The target is 4-hydroxybenzoyl-CoA thioesterase from Alphaproteobacteria.

Target sequence: MLILHRTCLSEWIDFNGHMRDAYYVLLVSFANDQTMDELGMGPTYLKAQGRTLYNIDTRIRYMKEAHNGDPLRVEMRLIDADDKRLHLHSMIYHDDSNDALAVNESIMMHVNQNKGPASEAFPDNVAQLVAARRVRDGNHEPHHRVGAVGLMRK

Starting minibinder sequence: RLVIMTKEEYLKVFLNSNREFPSPDGKKVKAVENLTPEEMKAFLKEVESDYEKFKKIMEEREKNQ

The two are predicted to dock like this:
Amino acid sequence: MLILHRTCLSEWIDFNGHMRDAYYVLLVSFANDQTMDELGMGPTYLKAQGRTLYNIDTRIRYMKEAHNGDPLRVEMRLIDADDKRLHLHSMIYHDDSNDALAVNESIMMHVNQNKGPASEAFPDNVAQLVAARRVRDGNHEPHHRVGAVGLMRK
Amino acid sequence: RLVIMTKEEYLKVFLNSNREFPSPDGKKVKAVENLTPEEMKAFLKEVESDYEKFKKIMEEREKNQ
Repeated sequence: MLILHRTCLSEWIDFNGHMRDAYYVLLVSFANDQTMDELGMGPTYLKAQGRTLYNIDTRIRYMKEAHNGDPLRVEMRLIDADDKRLHLHSMIYHDDSNDALAVNESIMMHVNQNKGPASEAFPDNVAQLVAARRVRDGNHEPHHRVGAVGLMRK
Repeated sequence: RLVIMTKEEYLKVFLNSNREFPSPDGKKVKAVENLTPEEMKAFLKEVESDYEKFKKIMEEREKNQ
């Protein structure tokens, strides 16, 4: 799985001394961006081919507060995929206590922006990276789920 | 025609994308550089198993194209 380390910044704190809900989502967005890069779908892929991932469905469950200066860890898994979609699962932990702070699940769609935009299948080199990531990340089942998010197949 | 990654290429992709792994006791995450010889053995055995699963997925994908 992908692991990111961040510090809860003072700019992220509300008047209650707690990390604002938006910054839990920002942490997940950082992990999404790094996953896109590692799967060959980062900024150069967009610039060269006009292709990228759109986030089409997301849910987050807030479990525990974070405070100024808290060491944070994001753990992201690719838990399902098809020919053009990714199902991403993220946990945010307090890195010292290992407390679960939030769980997120998102569906991302591969799109060609030069076609209106339109969804399309991953090209072969990207599909290999997706398959490799899915196998690696499937070795450890996540302990927390958001429910009501996933790939619908007929 | 798609050329499926070799085991060596697969391992490089794996190591480039994530350098931290759960310890064998599952209590913390560990950088690959800090694995003991026993942990490294277990890690490489898992990678070999994963590579066989990956090949199967890519073979099924090619049949369905």

All structures and outcomes here come from comparing computed models, and none is measured.

## Trial 1: R19F/E20A

When R19F/E20A goes into the binder, predicted affinity for the target rises. In the binder's first strand, R19 has no stable partner, whereas F19 lies against target M1, E38 and R133. A20 gives up the glutamate's hydrogen bond to target H5, still touches I3, and pairs its backbone with that of M1. Binder F14 also gains target A132 and R133, while binder S17 loses its hydrogen bond to target R136. Aromatic packing and strand pairing plausibly outweigh the losses, though neither substitution is isolated. This becomes the working design.

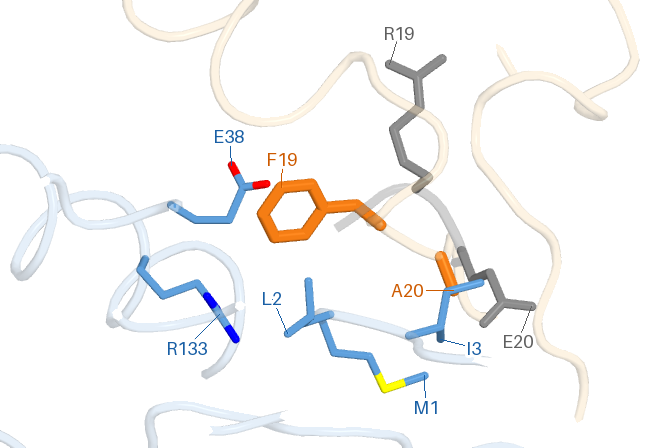
R19F/E20A near target M1, I3, E38 and R133, with the old binder laid onto the new pose, old side chains gray, new ones orange and target residues blue. Here and below, any dashes link polar atoms that lie close in one sampled model; the description keeps to bonds found in a majority of the models.

## Trial 2: A20S/F43E

The binder with A20S/F43E is predicted to underperform the working design. S20 stays against target I3 but loses the backbone pairing with M1. In the binder's second helix, E43 forms a salt bridge with target R136, which F43 only grazes. The new ion pair apparently cannot make up for a loosened strand, and the variant is dropped.

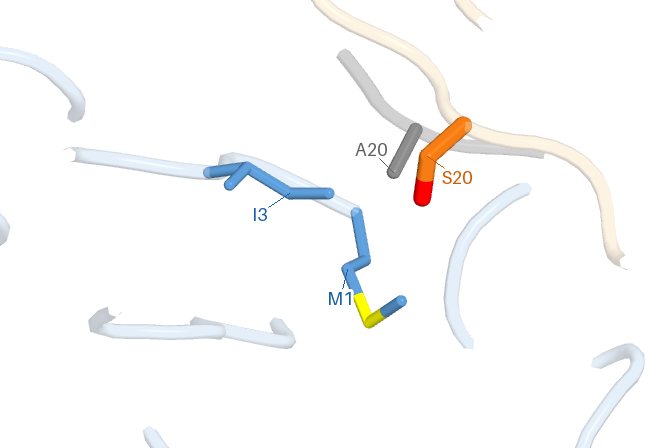
A20S beside target M1 and I3.

## Trial 3: E46W/R61A

Here is the call for E46W/R61A: predicted binding is down. Both positions lie in the binder's second helix. E46 forms a salt bridge with target R136, while R61 forms one with target D124 and hydrogen-bonds to the F122 backbone. Neither replacement holds a contact, and the binder docks differently, probably because these charged anchors help position the helix. Neither is kept.

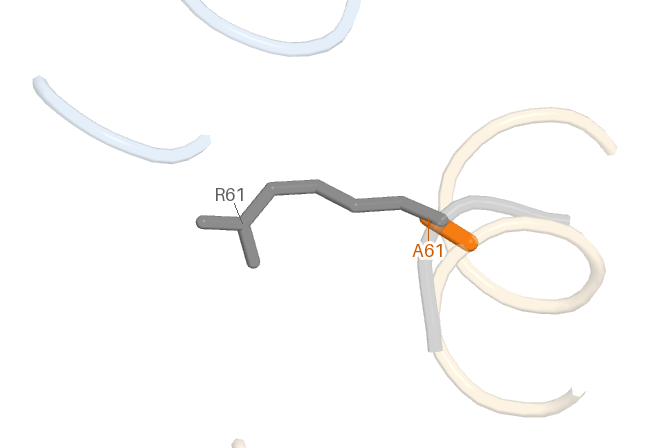
R61A, with the old binder laid onto the new pose and no target residue close enough to draw.

## Trial 4: I4V/E46R

Following I4V/E46R, this binder is expected to bind the target less tightly. Binder loop position 4 only brushes target Q128 with either side chain. R46 trades the salt bridge with target R136 for a hydrogen bond to its backbone, and binder F14 slips off target A132 and R133. Reversing the charge beside an arginine seems the likelier cause. The working design stands.

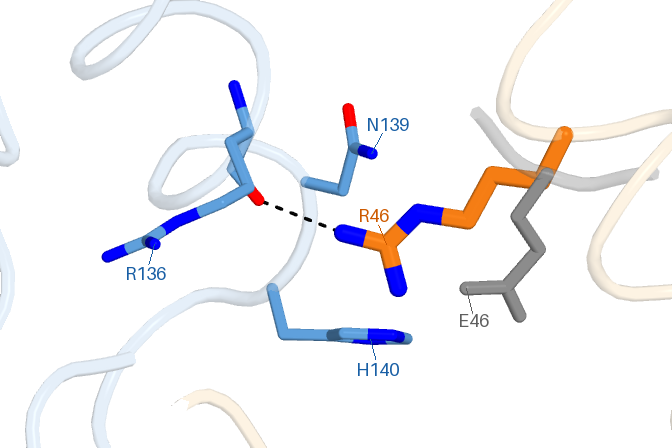
E46R with target R136, N139 and H140.

## Trial 5: P22I/F54Y

Once P22I/F54Y is made, the modelled interaction is preserved at about the strength of the working design. I22, in the first strand, keeps target H140 and adds M1. Y54, in the second helix, retains the ring's packing against target Q128, A131 and A132 and adds a hydrogen bond to Q128. Lost packing at binder L2 and M5 may offset these gains. The pair is tolerated but not adopted.

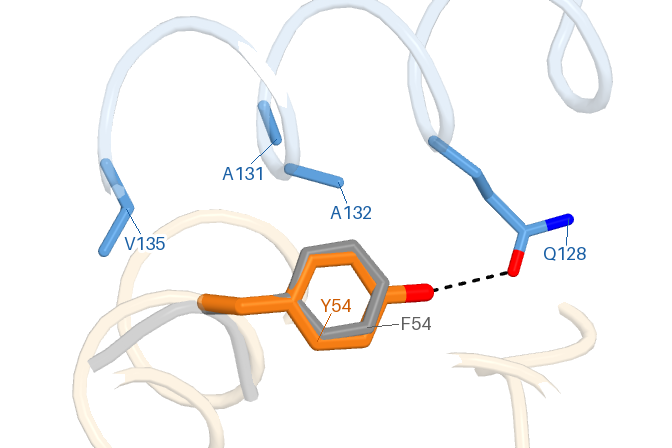
F54Y with target Q128, A131, A132 and V135.

## Trial 6: Y10H/R61Q

Next is Y10H/R61Q. Predicted call: greatly reduces binding. In the working design, first-helix Y10 rests on target A132, and binder R61 holds target F122, D124 and A127. The variant cannot be placed reliably, so its contacts are unknown. A smaller, more polar ring and the loss of a positive charge could both contribute. It is set aside.

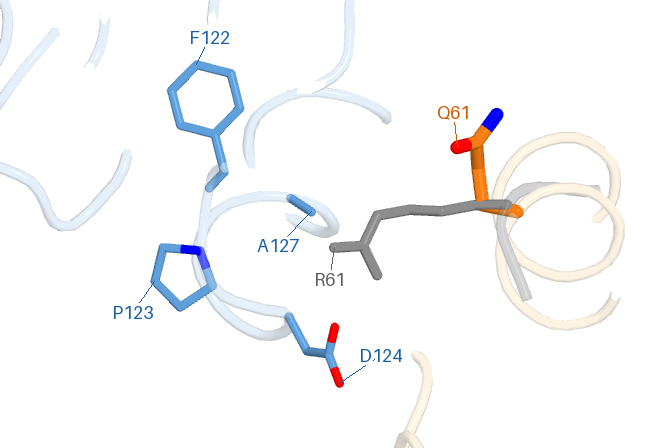
R61Q laid onto the earlier design's pose, with target F122, P123, D124 and A127.

## Trial 7: A20L/F54L

When A20L/F54L goes into the binder, predicted affinity falls sharply. L20 touches target M1 and H140 but loses both the backbone pairing and the I3 contact. L54 keeps target A131 and A132 but no longer reaches Q128, and binder E46 loses its salt bridge. Extra bulk may displace the strand, while leucine covers less of the target helix than a ring does. Both are discarded.

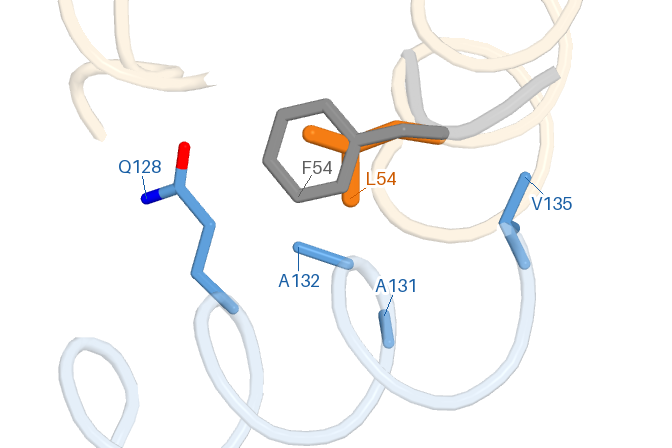
F54L with target Q128, A131, A132 and V135.

## Trial 8: G26T/D50N

The binder with G26T/D50N underperforms the working design in the prediction. Binder loop position 26 has no lasting contact before or after. In the second helix, N50 still meets target V135 and N139, but the neutral amide cannot reproduce the aspartate's salt bridge with R136. Binder F14 also loses packing. This suggests that charge matters at position 50, and the pair is dropped.

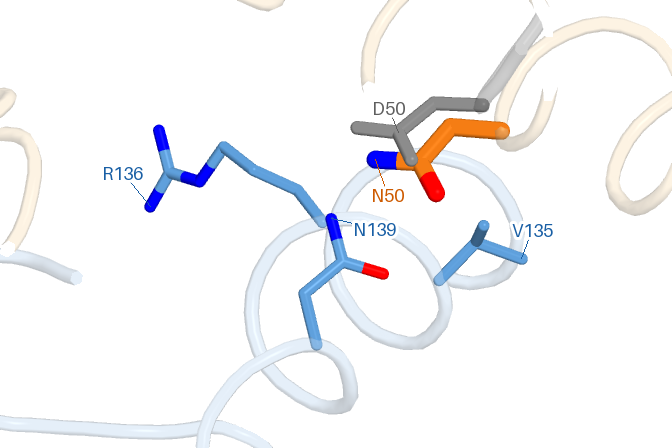
D50N with target V135, R136 and N139.

## Trial 9: L2T/F19R

The call for L2T/F19R: computed binding is down. In the binder's opening loop, T2 keeps target D124 but loses Q128. R19 forms a salt bridge with target E38, yet gives up the ring's packing and brings a positive charge close to target R133. This patch of mixed charge seems to prefer a neutral ring, although L2T may share the blame. The working design is unchanged.

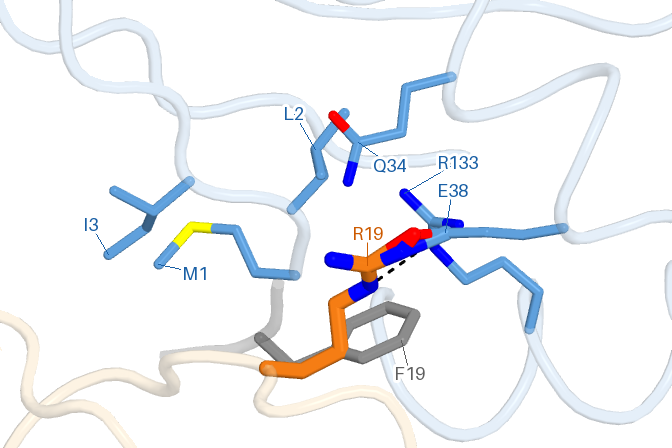
F19R with target M1, Q34, E38 and R133.

## Trial 10: Y10W/F19Y

Following Y10W/F19Y, this binder is expected to bind far less tightly. W10 keeps target A132 and adds V135. Y19 leaves target E38, touches R136 and hydrogen-bonds to D137, while binder F14 loses target R133. The larger side chains may disturb their neighbors, but the contacts do not explain so large a drop. Neither is carried forward.

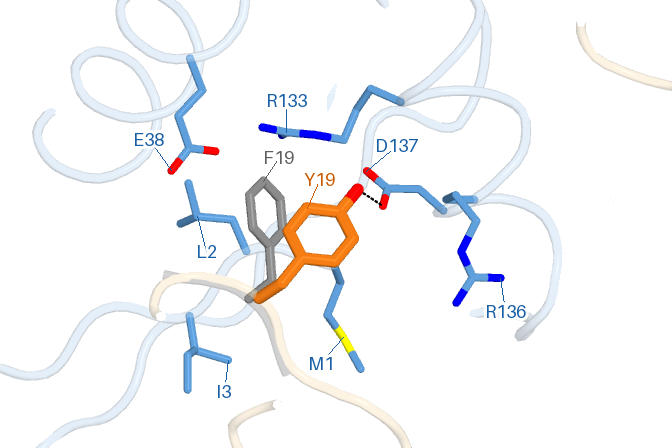
F19Y with target M1, E38, R133, R136 and D137.

## Trial 11: K53Y/R61Y

Once K53Y/R61Y is made, the modelled interaction is severely undermined. The binder adopts another pose: second-helix position 53 moves from target V135 to R136, and position 61 from target F122, D124 and A127 to A131. Tyrosine cannot replace the arginine's salt bridge, which may let the helix slide along the target. The variant is dropped.

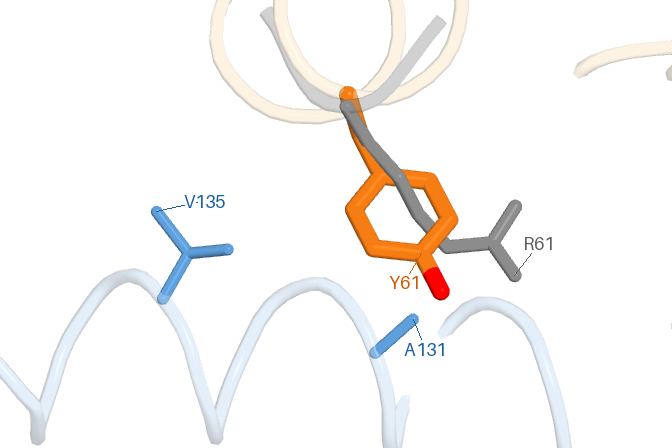
R61Y with target A131 and V135, the old binder laid onto the new pose.

## Trial 12: F14D/E46Y

Today's pair is F14D/E46Y. Predicted call: greatly reduces binding. In the first helix, F14 spans target A132, R133 and R136, whereas D14 offers only a salt bridge with R133. Y46 just skims target N139, and binder positions 46 and 50 lose their salt bridges with target R136. The new ion pair seems a poor exchange for the lost packing and charge pairing. The working design stands.

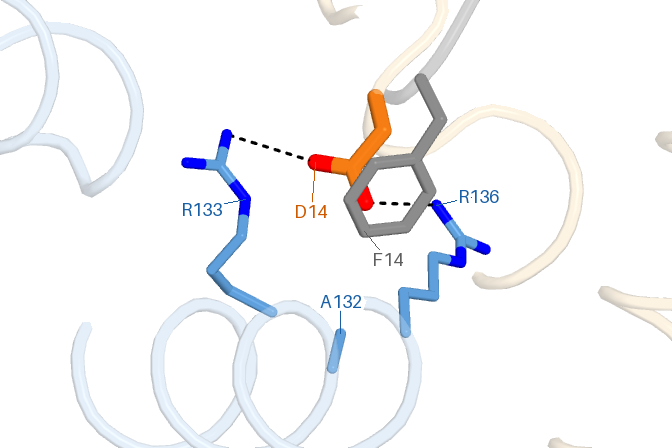
F14D with target A132, R133 and R136.

## Trial 13: Y10R/S23R

When Y10R/S23R goes into the binder, predicted affinity falls steeply. No trustworthy pose emerges, so there are no new contacts to read. Binder loop residue S23 has no regular partner to lose, which points tentatively to the replacement of the ring over target A132 with a flexible, charged chain. Neither substitution is kept.

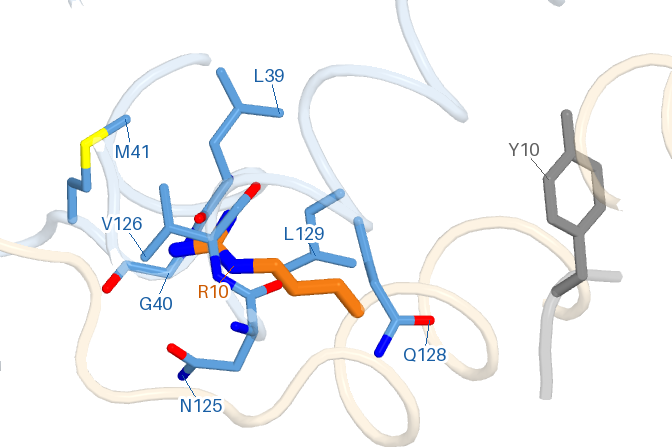
Y10R laid onto the earlier design's pose, with target residues including L39, M41, Q128 and L129.

## Trial 14: Y10R/F14H

The binder with Y10R/F14H is predicted to underperform the working design by a wide margin. Binder Y10 and F14 together cover target A132, R133 and R136, and with polar replacements the placement is again uncertain. This face of the first helix probably needs to stay hydrophobic, though the separate effects are unresolved. The pair is discarded.

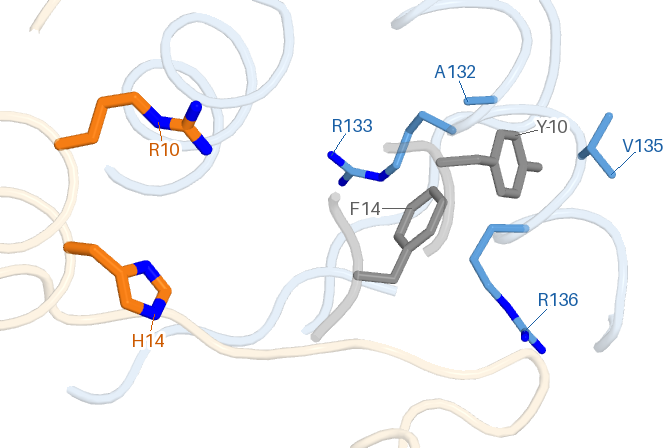
Y10R/F14H laid onto the earlier design's pose, with target A132, R133, V135 and R136.

## Trial 15: V13A/F14I

Here is the call for V13A/F14I: predicted binding is down. In the first helix, A13, like valine, hardly reaches target L129. I14 keeps target A132 and R136 but loses R133. A branched side chain preserves hydrophobicity, but may lie less well along an arginine than a flat ring does. The working design is unchanged.

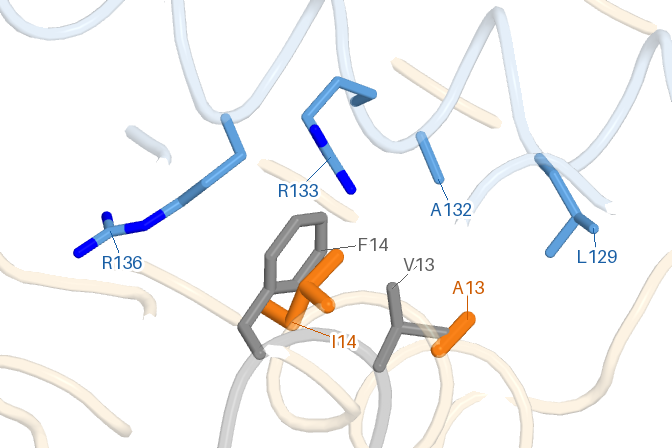
V13A/F14I with target L129, A132, R133 and R136.

## Trial 16: Y10F/E46D

Following Y10F/E46D, this binder is expected to bind less tightly. F10 still sits on target A132. D46 keeps its negative charge but no longer engages target R136, and binder D50 loses its salt bridge there too. Glutamate's extra length probably matters, although the missing tyrosine hydroxyl could contribute. Neither substitution is adopted.

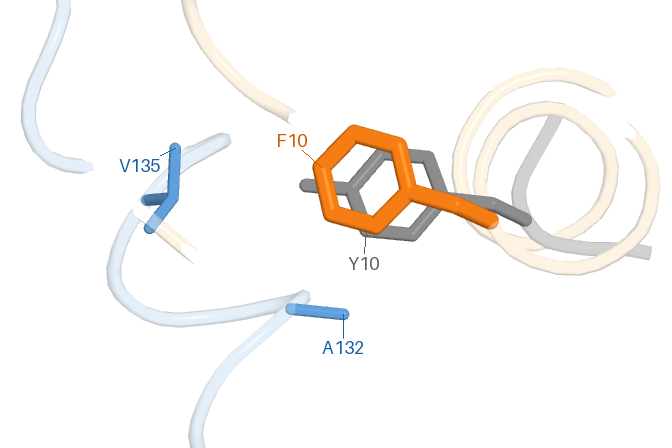
Y10F with target A132 and V135.

## Trial 17: V3K/V13L

Once V3K/V13L is made, the modelled interaction is strengthened. In the opening loop, K3 makes the same backbone hydrogen bond to target Q128 as valine. L13 settles against target L129, which V13 scarcely reaches, while binder M5 loses that contact. Binder E46 adds packing with target N139 and a hydrogen bond to H140. Leucine's longer reach is a plausible explanation, but its effect is not separated from that of K3. This becomes the working design.

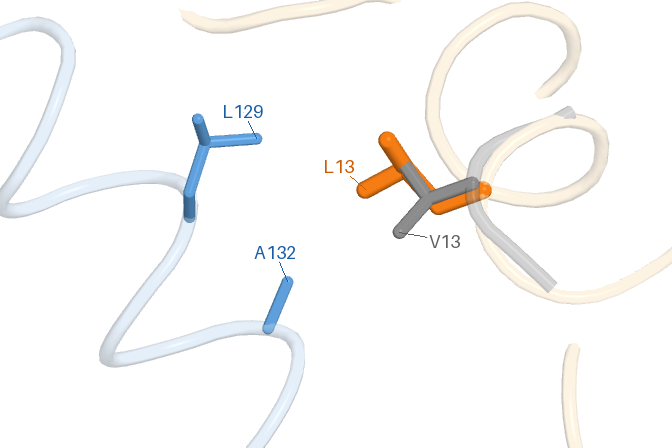
V13L with target L129 and A132.

## Trial 18: F19I/E46L

Next is F19I/E46L. Predicted call: reduces binding. Binder F19 nestles among target M1, L2, E38 and R133, and I19 holds none of them. Neighboring binder N18 loses its backbone pairing with target I3. L46 still touches target N139 but cannot make the polar links to R136 and H140. Either site could account for the decline, and the pair is dropped.

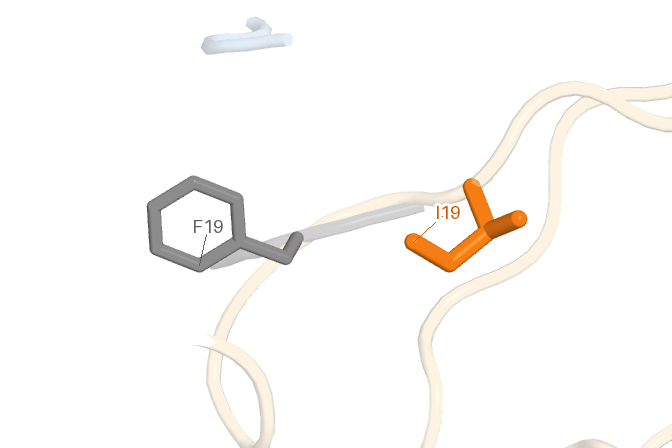
F19I, with the old binder laid onto the new pose and no target residue near enough to show.

## Trial 19: Y10F/E46S

When Y10F/E46S goes into the binder, predicted affinity falls. In the current working design, the Y10 hydroxyl hydrogen-bonds to the backbone of target A132, and F10 retains only the packing. S46 hydrogen-bonds to target R136, but the salt bridge and the contacts with N139 and H140 are gone. Both losses may matter, and neither substitution is kept.

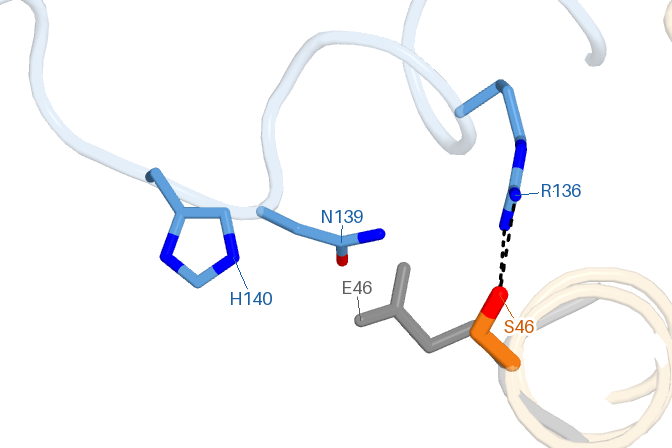
E46S with target R136, N139 and H140.

## The final design and what the target wants

The best design comes from trial 17 and carries V3K/V13L/R19F/E20A. It is predicted to bind far better than the start, with a confidently modelled interface.

Final sequence: RLKIMTKEEYLKLFLNSNFAFPSPDGKKVKAVENLTPEEMKAFLKEVESDYEKFKKIMEEREKNQ

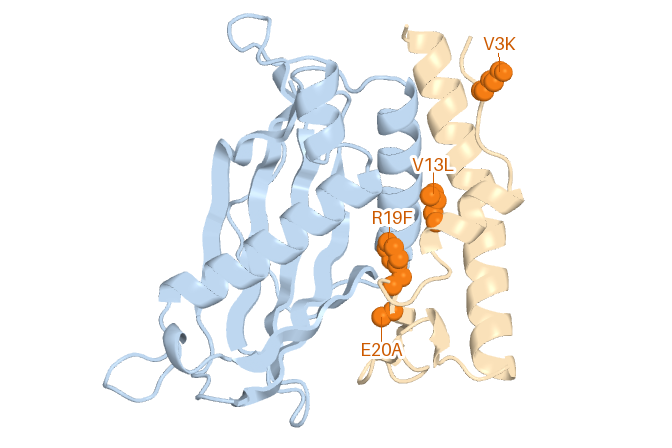
The final complex, with the target pale blue, the binder pale orange and the side chains that differ from the start as orange spheres.

Because the substitutions come in pairs, preferences at single positions are inferences. Along the target helix from D124 to N139, the predictions favor hydrophobic cover: binder Y10 over target A132, leucine at 13 reaching target L129, phenylalanine at 14 against target R133 and R136, and an aromatic ring at 54 across target Q128, A131 and A132.

They also favor complementary charges at both ends of that helix. Binder R61 pairs with target D124, while binder E46 and D50 pair with target R136. Every variant that replaces E46, even with aspartate, is predicted to bind less well.

At the target's N-terminal strand, the predictions favor phenylalanine at binder position 19 and alanine at 20, which appears to leave room for backbone pairing with target M1.

They disfavor charged or strongly polar replacements for the rings at binder positions 10, 14 and 19, extra bulk at 20, and loss of charge at 46, 50 or 61. Larger rings are not automatically better, and a new salt bridge is best avoided when it comes at the cost of aromatic packing or backbone pairing.